The target is a PadR family transcriptional regulator from Gemmatimonadota.

Target sequence: MKKRLAGFEELVLLATGSLGEEAYGVTVQQRLEAETGSAVALGAVYAVLDRLERKGYVRSAWGEATPRRGGRRKRMFRVTAPGVTALRAMGRIRSRLALLHRDQT

Starting minibinder sequence: MKKKLSKEELARIIQKKLAKVMKEIAKSEDKEDAYYEAFSEVKAKVKKINKAVNGEDEDLDDLIEDLIAKEFDEEVKRLKKEKEAEQ

The two are predicted to dock like this:
Amino acid sequence: MKKRLAGFEELVLLATGSLGEEAYGVTVQQRLEAETGSAVALGAVYAVLDRLERKGYVRSAWGEATPRRGGRRKRMFRVTAPGVTALRAMGRIRSRLALLHRDQT
Amino acid sequence: MKKKLSKEELARIIQKKLAKVMKEIAKSEDKEDAYYEAFSEVKAKVKKINKAVNGEDEDLDDLIEDLIAKEFDEEVKRLKKEKEAEQ
């Protein structure tokens, strides 16, 4: 059985990469909502980010440990080289299908 | 032979732990700093309990994470409704 990025997993991974050093759960959620026009549940984003990390497509670390509104730290995420490769593979598939679709018009 | 924790029992444990941790988050204006810590803390505790009762099972880890995500999102909705009702 081949393991592929599910549709939502691909979106989360793309949103994470687009945020660079500002990627954490809430910023990923906000980016997805802005780009899709649909509500995105924060718990769903967290679950996918953890799953992507287990697959090796993202890495995470606690951000700056400063006293700020309760002294909590943000869990920052970034896309790994395998994550970039997976996104590129899916991008090639989408581009190919888009060309085939346009050929029908 | 040890009884496995059911999906319903896991959900109850998750709900109790989330309610405890998220009570203070509902008071904060900077919720994003606290949300992942709460999610992660409850996940670690629930996985520890499940490992002690059911043993190691990687497929069950995905189930637990999906349950926590579901219960987390429901608790966020509940807390938002409470805050709006206080306005």
């Amino acid at each position: 059985m081949k393991k592929r990025l599910a549709g939502f997993e691909e979106l989360v991974l793309l949103a994470t990469g687009s945020l660079g050093e500002e990627a954490y759960g809430v910023t990923v959620q906000q980016r997805l909502e802005a780009e899709t026009g649909s509500a995105v549940a924060l718990g769903a984003v967290y679950a996918v980010l953890d799953r992507l990390e287990r697959k090796g497509y993202v890495r995470s670390a606690w951000g700056e440990a400063t006293p700020r509104r309760g002294g909590r730290r943000k869990r920052m995420f970034r896309v790994t080289a395998p994550g970039v490769t997976a996104l590129r593979a899916m991008g090639r598939i989408r581009s190919r299908l888009a060309l085939l679709h346009r050929d029908q018009t | 032979m040890k009884k496995k924790l059911s999906k319903e029992e896991l959900a109850r444990i998750i709900q109790k732990k989330l309610a405890k941790v998220m009570k203070e988050i509902a008071k904060s204006e900077d919720k994003e700093d606290a949300y992942y810590e709460a999610f992660s803390e409850v996940k670690a505790k629930v996985k520890k309990i499940n490992k002690a009762v059911n043993g190691e099972d990687e497929d069950l880890d995905d189930l637990i994470e999906d349950l926590i995500a579901k219960e987390f999102d429901e608790e966020v909705k509940r807390l938002k409704k409470e805050k709006e009702a206080e306005q």

Every structure and outcome here is computed, and none rests on a binding measurement.

## Design 1

The takeaway for D33A+I68V is that predicted binding improves over the start. In the binder's second helix, Asp33 lies against target Arg72 and Lys74, forming a salt bridge with the lysine; Ala33 keeps only the Lys74 packing. Position 68, in the third helix, makes no lasting contact either way. Elsewhere, binder Glu29 gains a salt bridge to target Arg68 and binder Asp73 meets target Ala41, which may offset the lost charge pair. Both edits carry forward.

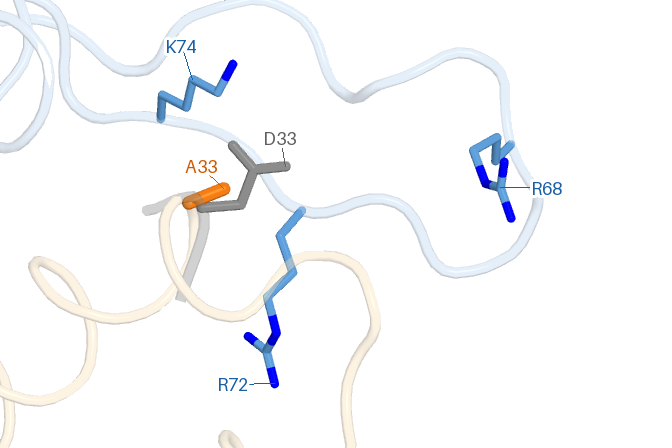
D33A near target Arg68, Arg72 and Lys74, with the old side chain gray, the new one orange and target residues blue. The close-ups each come from a single predicted structure, whose polar contacts are dashed; the description keeps to bonds found in a majority of the models.

## Design 2

The predicted affinity of Y36M+A69F comes out far behind the running best, and the binder finds no reliable placement. Its Tyr36 normally nests among target Tyr46, Arg75 and Phe77 and hydrogen-bonds to Asp50, while its Ala69 sits against target Gly43. Methionine gives up a flat ring and phenylalanine may crowd the glycine, so either could be responsible.

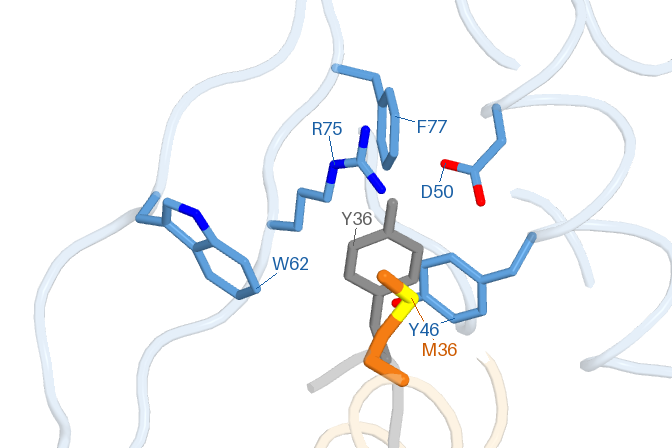
Y36M with target Tyr46, Asp50, Trp62, Arg75 and Phe77.

## Design 3

In the model, D30E+E65Q may well bind far less tightly than the running best. Glu30, in the loop before the binder's second helix, now leans on target Arg72, which Asp30 only grazes. In the third helix, Gln65 trades Glu65's salt bridge with target Arg54 for packing on Ala47 and Asp50. The binder shifts, losing contacts at target Arg68 and Lys74 while gaining others at Gly25, Tyr46 and Arg54. Neither edit can be singled out.

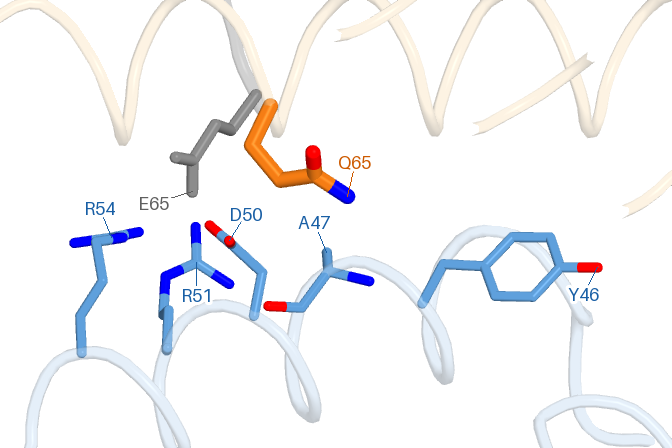
E65Q with target Ala47, Asp50, Arg51 and Arg54.

## Design 4

The predicted outcome of E29D+Y36F is a large loss of binding, with no dependable bound structure. Aspartate shortens the binder loop residue that reaches target Arg68, and phenylalanine removes the hydroxyl that bonds to target Asp50. Both are conservative edits, and this design cannot separate their effects.

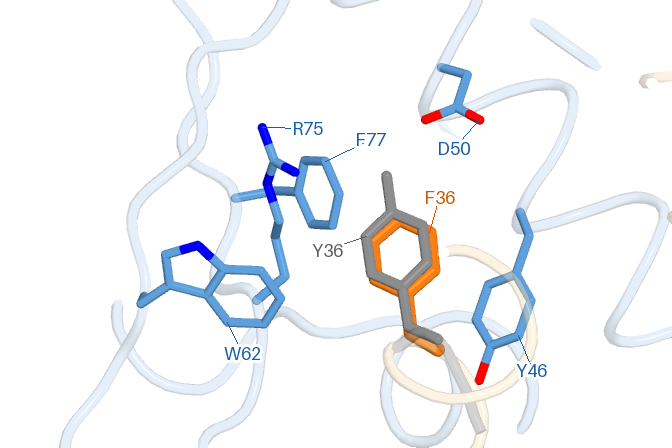
Y36F with target Tyr46, Asp50, Arg75 and Phe77.

## Design 5

Next is D30E+A34L+F39I. Predicted call: it greatly reduces binding. Binder Glu30 only brushes target Arg72, and Leu34 loses the contact Ala34 has with that arginine. Binder Phe39 rests on target Tyr46 and Ala47, whereas Ile39 merely skims Asp50. The backbone of binder Tyr36 also loses its hydrogen bond to target Tyr46. Poorer cover of that tyrosine is a plausible cause, though D30E has now appeared in two setbacks.

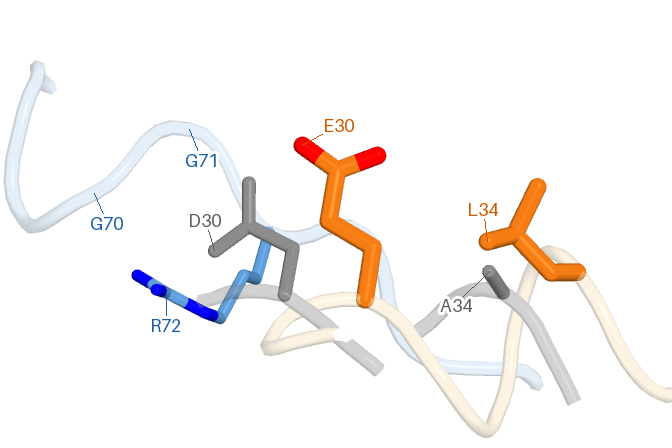
D30E and A34L near target Gly70, Gly71 and Arg72, with the old binder laid onto the new pose.

## Design 6

The takeaway for A33V+Y35E+F39Y is that predicted binding deteriorates sharply, leaving the placement uncertain. Binder Tyr35 covers target Leu42 and Tyr46, a hydrophobic patch that probably suits glutamate poorly. Tyr39 adds a hydroxyl to the binder ring on target Tyr46 and Ala47, and Val33 adds bulk beside target Lys74. Any of these could contribute.

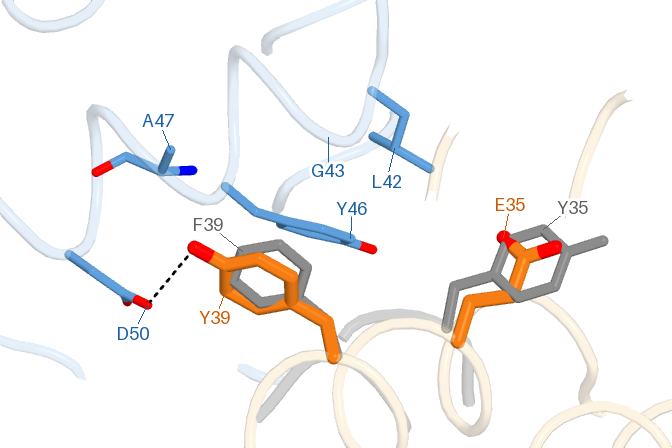
F39Y and Y35E with target Leu42, Tyr46, Ala47 and Asp50.

## Design 7

Set against the running best, Y36F+E74K comes out far behind in predicted affinity, with no trustworthy complex. The binder again loses its hydroxyl bond to target Asp50. Its Glu74, in the third helix, has no regular partner, although lysine there adds positive charge to a binder facing an arginine-rich surface. Y36F is common to two losses, but is never tested alone.

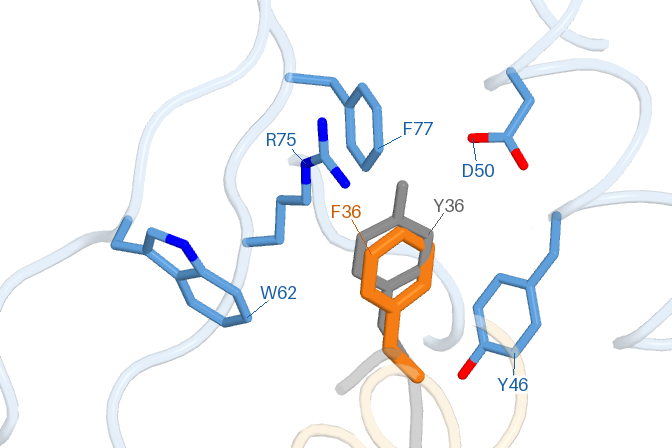
Y36F among target Tyr46, Asp50, Trp62 and Phe77.

## Design 8

By prediction, Y36F+E65V may well bind more tightly than the running best. Binder Phe36 keeps the packing on target Tyr46, Arg75 and Phe77 and adds Trp62, but leaves Asp50. Binder Val65 gives up the salt bridge to target Arg54 and settles against Ala47 and Asp50. Since Y36F fares badly with other partners, context seems to matter: valine may compensate by adding nonpolar contact and removing a negative charge near Asp50. Both edits carry forward.

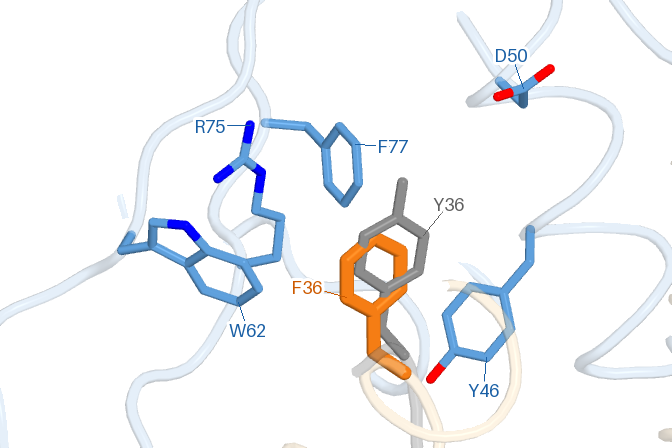
Y36F beside target Tyr46, Trp62, Arg75 and Phe77.

## Design 9

The computed outcome of K2N+E29D+K45R is no real change in binding. Binder positions 2, near the N-terminus, and 45, in the second helix, stay clear of the target. Glu29 no longer has a stable partner in the running best, and Asp29 only grazes target Arg69. The edits are not kept.

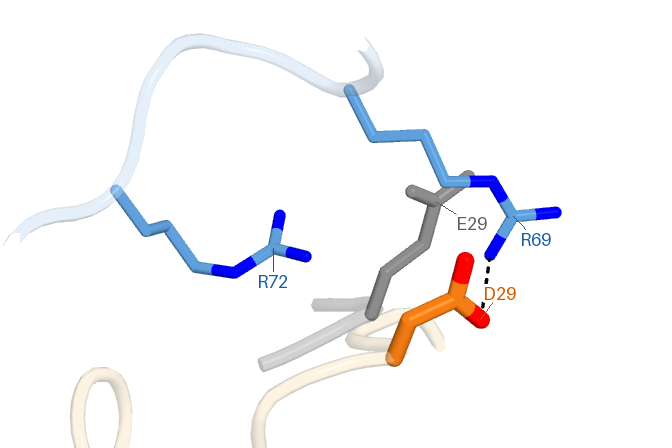
E29D near target Arg69 and Arg72.

## Design 10

Now comes F36I+K43E. Predicted call: binding drops steeply, and no convincing arrangement emerges. Isoleucine replaces the binder ring lodged among target Tyr46, Trp62, Arg75 and Phe77, and may fill that space poorly. Binder Lys43, in the same helix, forms a salt bridge with target Asp50, so glutamate would likely turn attraction into repulsion.

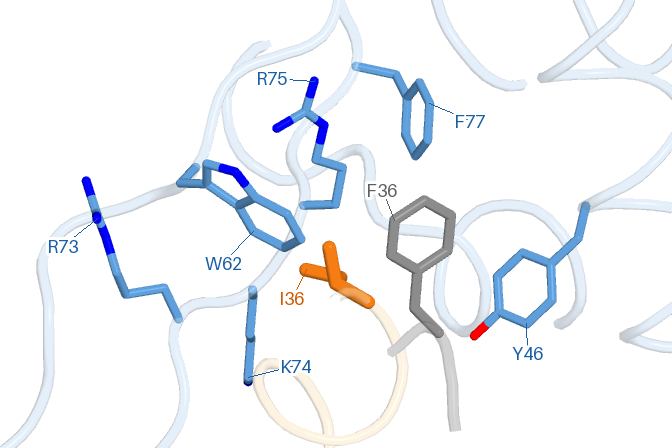
F36I with target Tyr46, Trp62, Arg75 and Phe77, the variant laid onto the earlier design's pose.

## Design 11

For E32L+D62N+A69V, the takeaway is that modelled binding deteriorates badly, and the binder's position is unresolved. Leucine cannot supply the hydrogen bond from binder Glu32 to the backbone of target Val26. Asparagine neutralizes binder Asp62, the salt-bridge partner of target Arg54. Valine enlarges binder position 69 against target Gly43, where space is probably tight. Their shares of the loss are unknown.

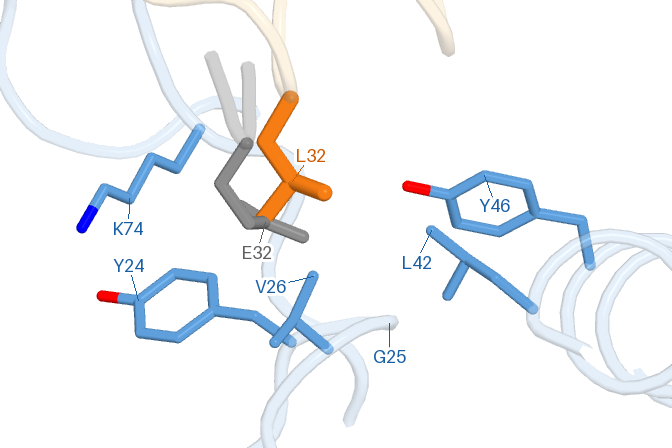
E32L with target Tyr24, Val26, Tyr46 and Lys74, the variant laid onto the earlier design's pose.

## Design 12

The expected affinity of E32H+F72Y falls far behind the running best, without a credible bound structure. Histidine removes the binder carboxylate that accepts a hydrogen bond from the target's Val26 backbone. Binder Phe72, in the third helix, lies across target Leu42, Gly43 and Tyr46, where an added hydroxyl may lack room or a partner.

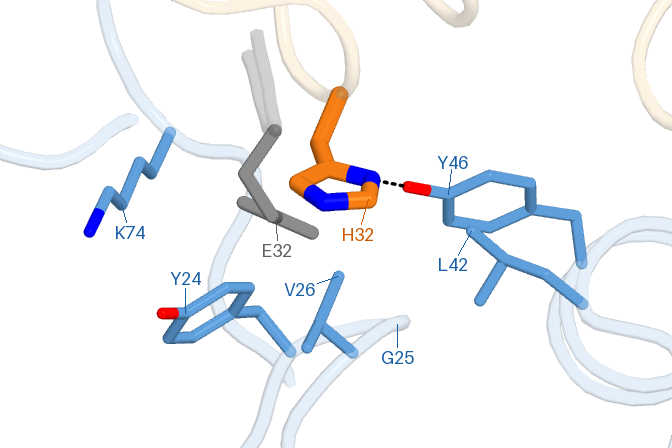
E32H with target Tyr24, Val26, Tyr46 and Lys74.

## Design 13

The prediction is that K3G+R12K+A26P may well bind more tightly than the running best. Binder position 3 lies in the N-terminal tail, and 12 and 26 in the first helix; none holds a contact with the target before or after. Proline might reshape the approach to the following loop, but the contacts do not explain the gain. All three edits carry forward.

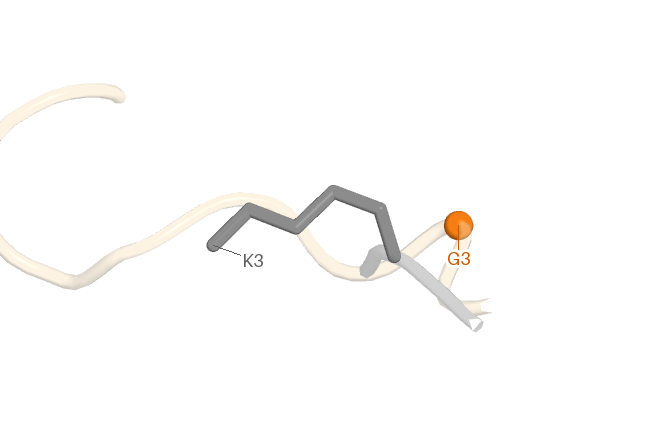
K3G with the old binder laid onto the new pose and no target residue close enough to draw.

## Design 14

The predicted outcome of E8A+E29D+K51R is essentially unchanged binding. These binder positions, in the first helix, the loop and the second helix, all remain off the target. Binder Glu37 picks up packing on target Arg72 with no evident benefit, and the running best stays.

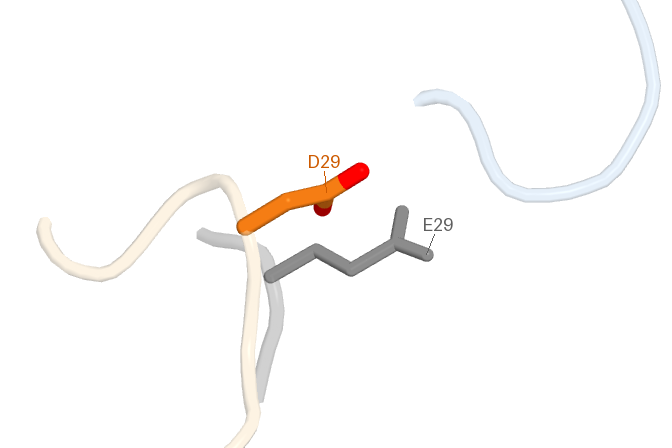
E29D, with no target residue close enough to draw.

## Design 15

Next is S28A+E75I. Predicted call: it does little to binding. Neither binder position, in the loop or the third helix, engages the target. Binder Glu32 loses its hydrogen bond to the target's Val26 backbone, suggesting that this bond alone is not decisive. The edits are dropped.

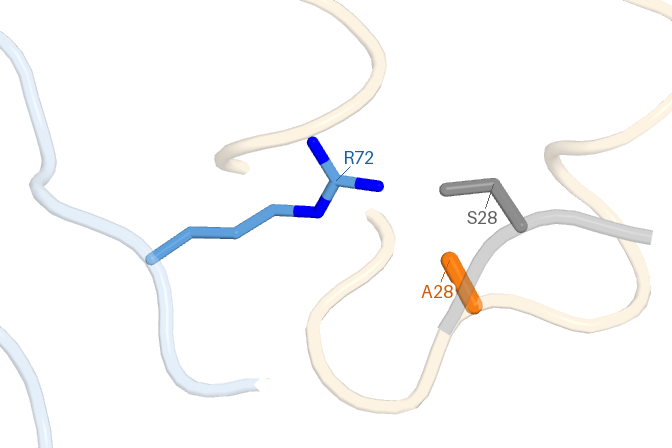
S28A near target Arg72.

## Design 16

The takeaway for S6T+K20E+E29D is that predicted binding holds steady. Binder positions 6, 20 and 29 have no persistent target contact, and even the charge reversal in the first helix appears tolerated. The running best stays.

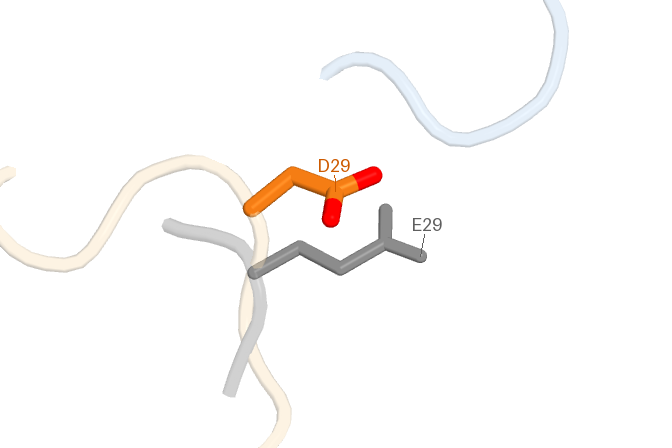
E29D, too far from any target residue for one to be drawn.

## Design 17

Set against the running best, E32S+V65I+D66E comes out behind in computed affinity. Binder Glu32 touches target Tyr24, Val26 and Lys74 and hydrogen-bonds to Tyr46 and the Val26 backbone; the shorter Ser32 retains only the Val26 packing. Binder Ile65 keeps target Ala47 but loses Asp50, and binder Glu66 lacks Asp66's salt bridge to target Arg51, despite the same charge. New contacts with target Arg72 apparently do not compensate.

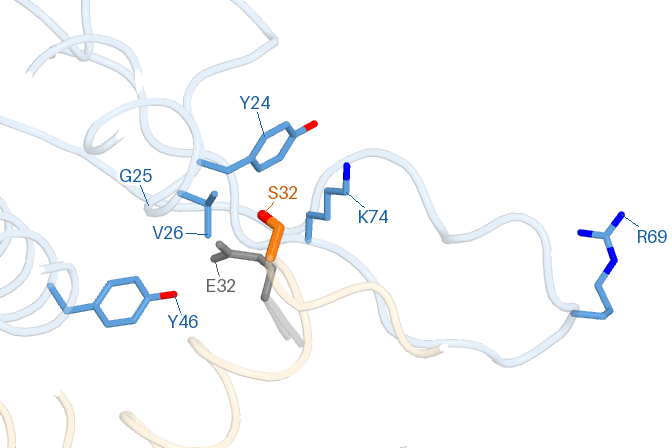
E32S with target Tyr24, Val26, Tyr46 and Lys74.

## Design 18

In the model, A69K+F72W may well bind far less tightly than the running best, and no secure placement is found. Binder Ala69 and Phe72 both lie against target Gly43, with the ring extending over Leu42 and Tyr46. Glycine lets a partner helix approach closely, so larger side chains probably force the two apart.

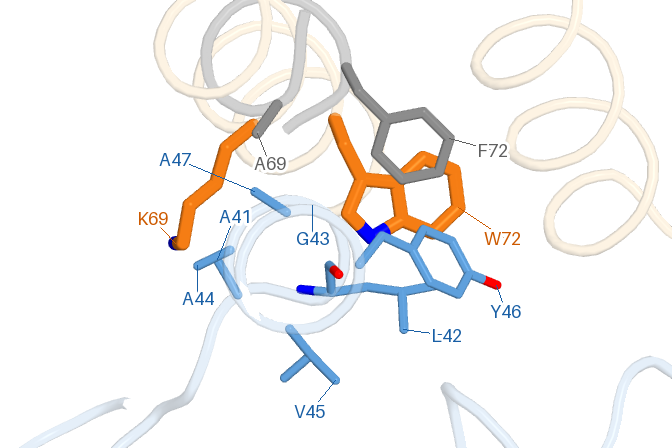
F72W and A69K with target Leu42, Gly43 and Tyr46, the variant laid onto the earlier design's pose.

## The final design

The overall best is design 13, carrying K3G+R12K+A26P+D33A+Y36F+E65V+I68V. It is predicted to bind far better than the start, with a confidently modelled interface.

Final sequence: MKGKLSKEELAKIIQKKLAKVMKEIPKSEDKEAAYFEAFSEVKAKVKKINKAVNGEDEDLDDLIVDLVAKEFDEEVKRLKKEKEAEQ

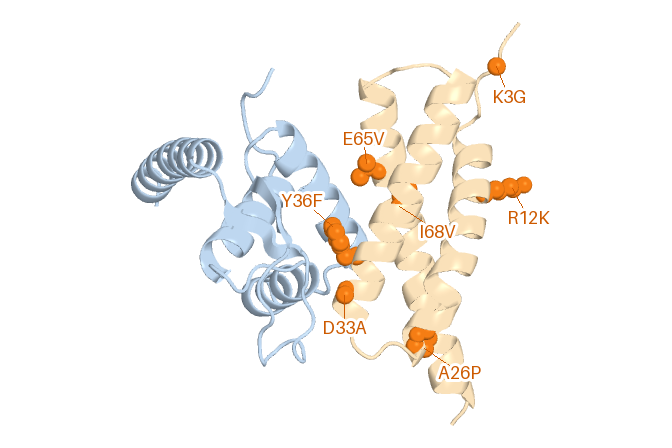
The whole final complex, target pale blue and binder pale orange, with side chains that differ from the start as orange spheres.

## What this target wants

The predictions favor binder aromatics at positions 35, 36, 39 and 72 around target Tyr46. Tyrosine or phenylalanine can serve at 36, with phenylalanine succeeding only alongside Val65, which packs on target Ala47 and Asp50. Against target Gly43, they favor a small Ala69 and an unenlarged Phe72, with binder Asp73 hydrogen-bonding to the backbone of target Gly43 and Ala44.

Around this core, they favor matched charges: binder Lys43 for target Asp50, and binder Glu37, Asp62 and Asp66 for target Arg72, Arg54 and Arg51, respectively. Binder position 32 appears to need glutamate's reach and polarity, while alanine suffices at 33.

The edits to avoid, by these predictions, are those that remove core rings, add bulk near target Gly43, replace binder Glu32 or break the charge pairs at binder positions 43, 62 and 66. Every design combines edits, so these preferences for individual positions remain inferences.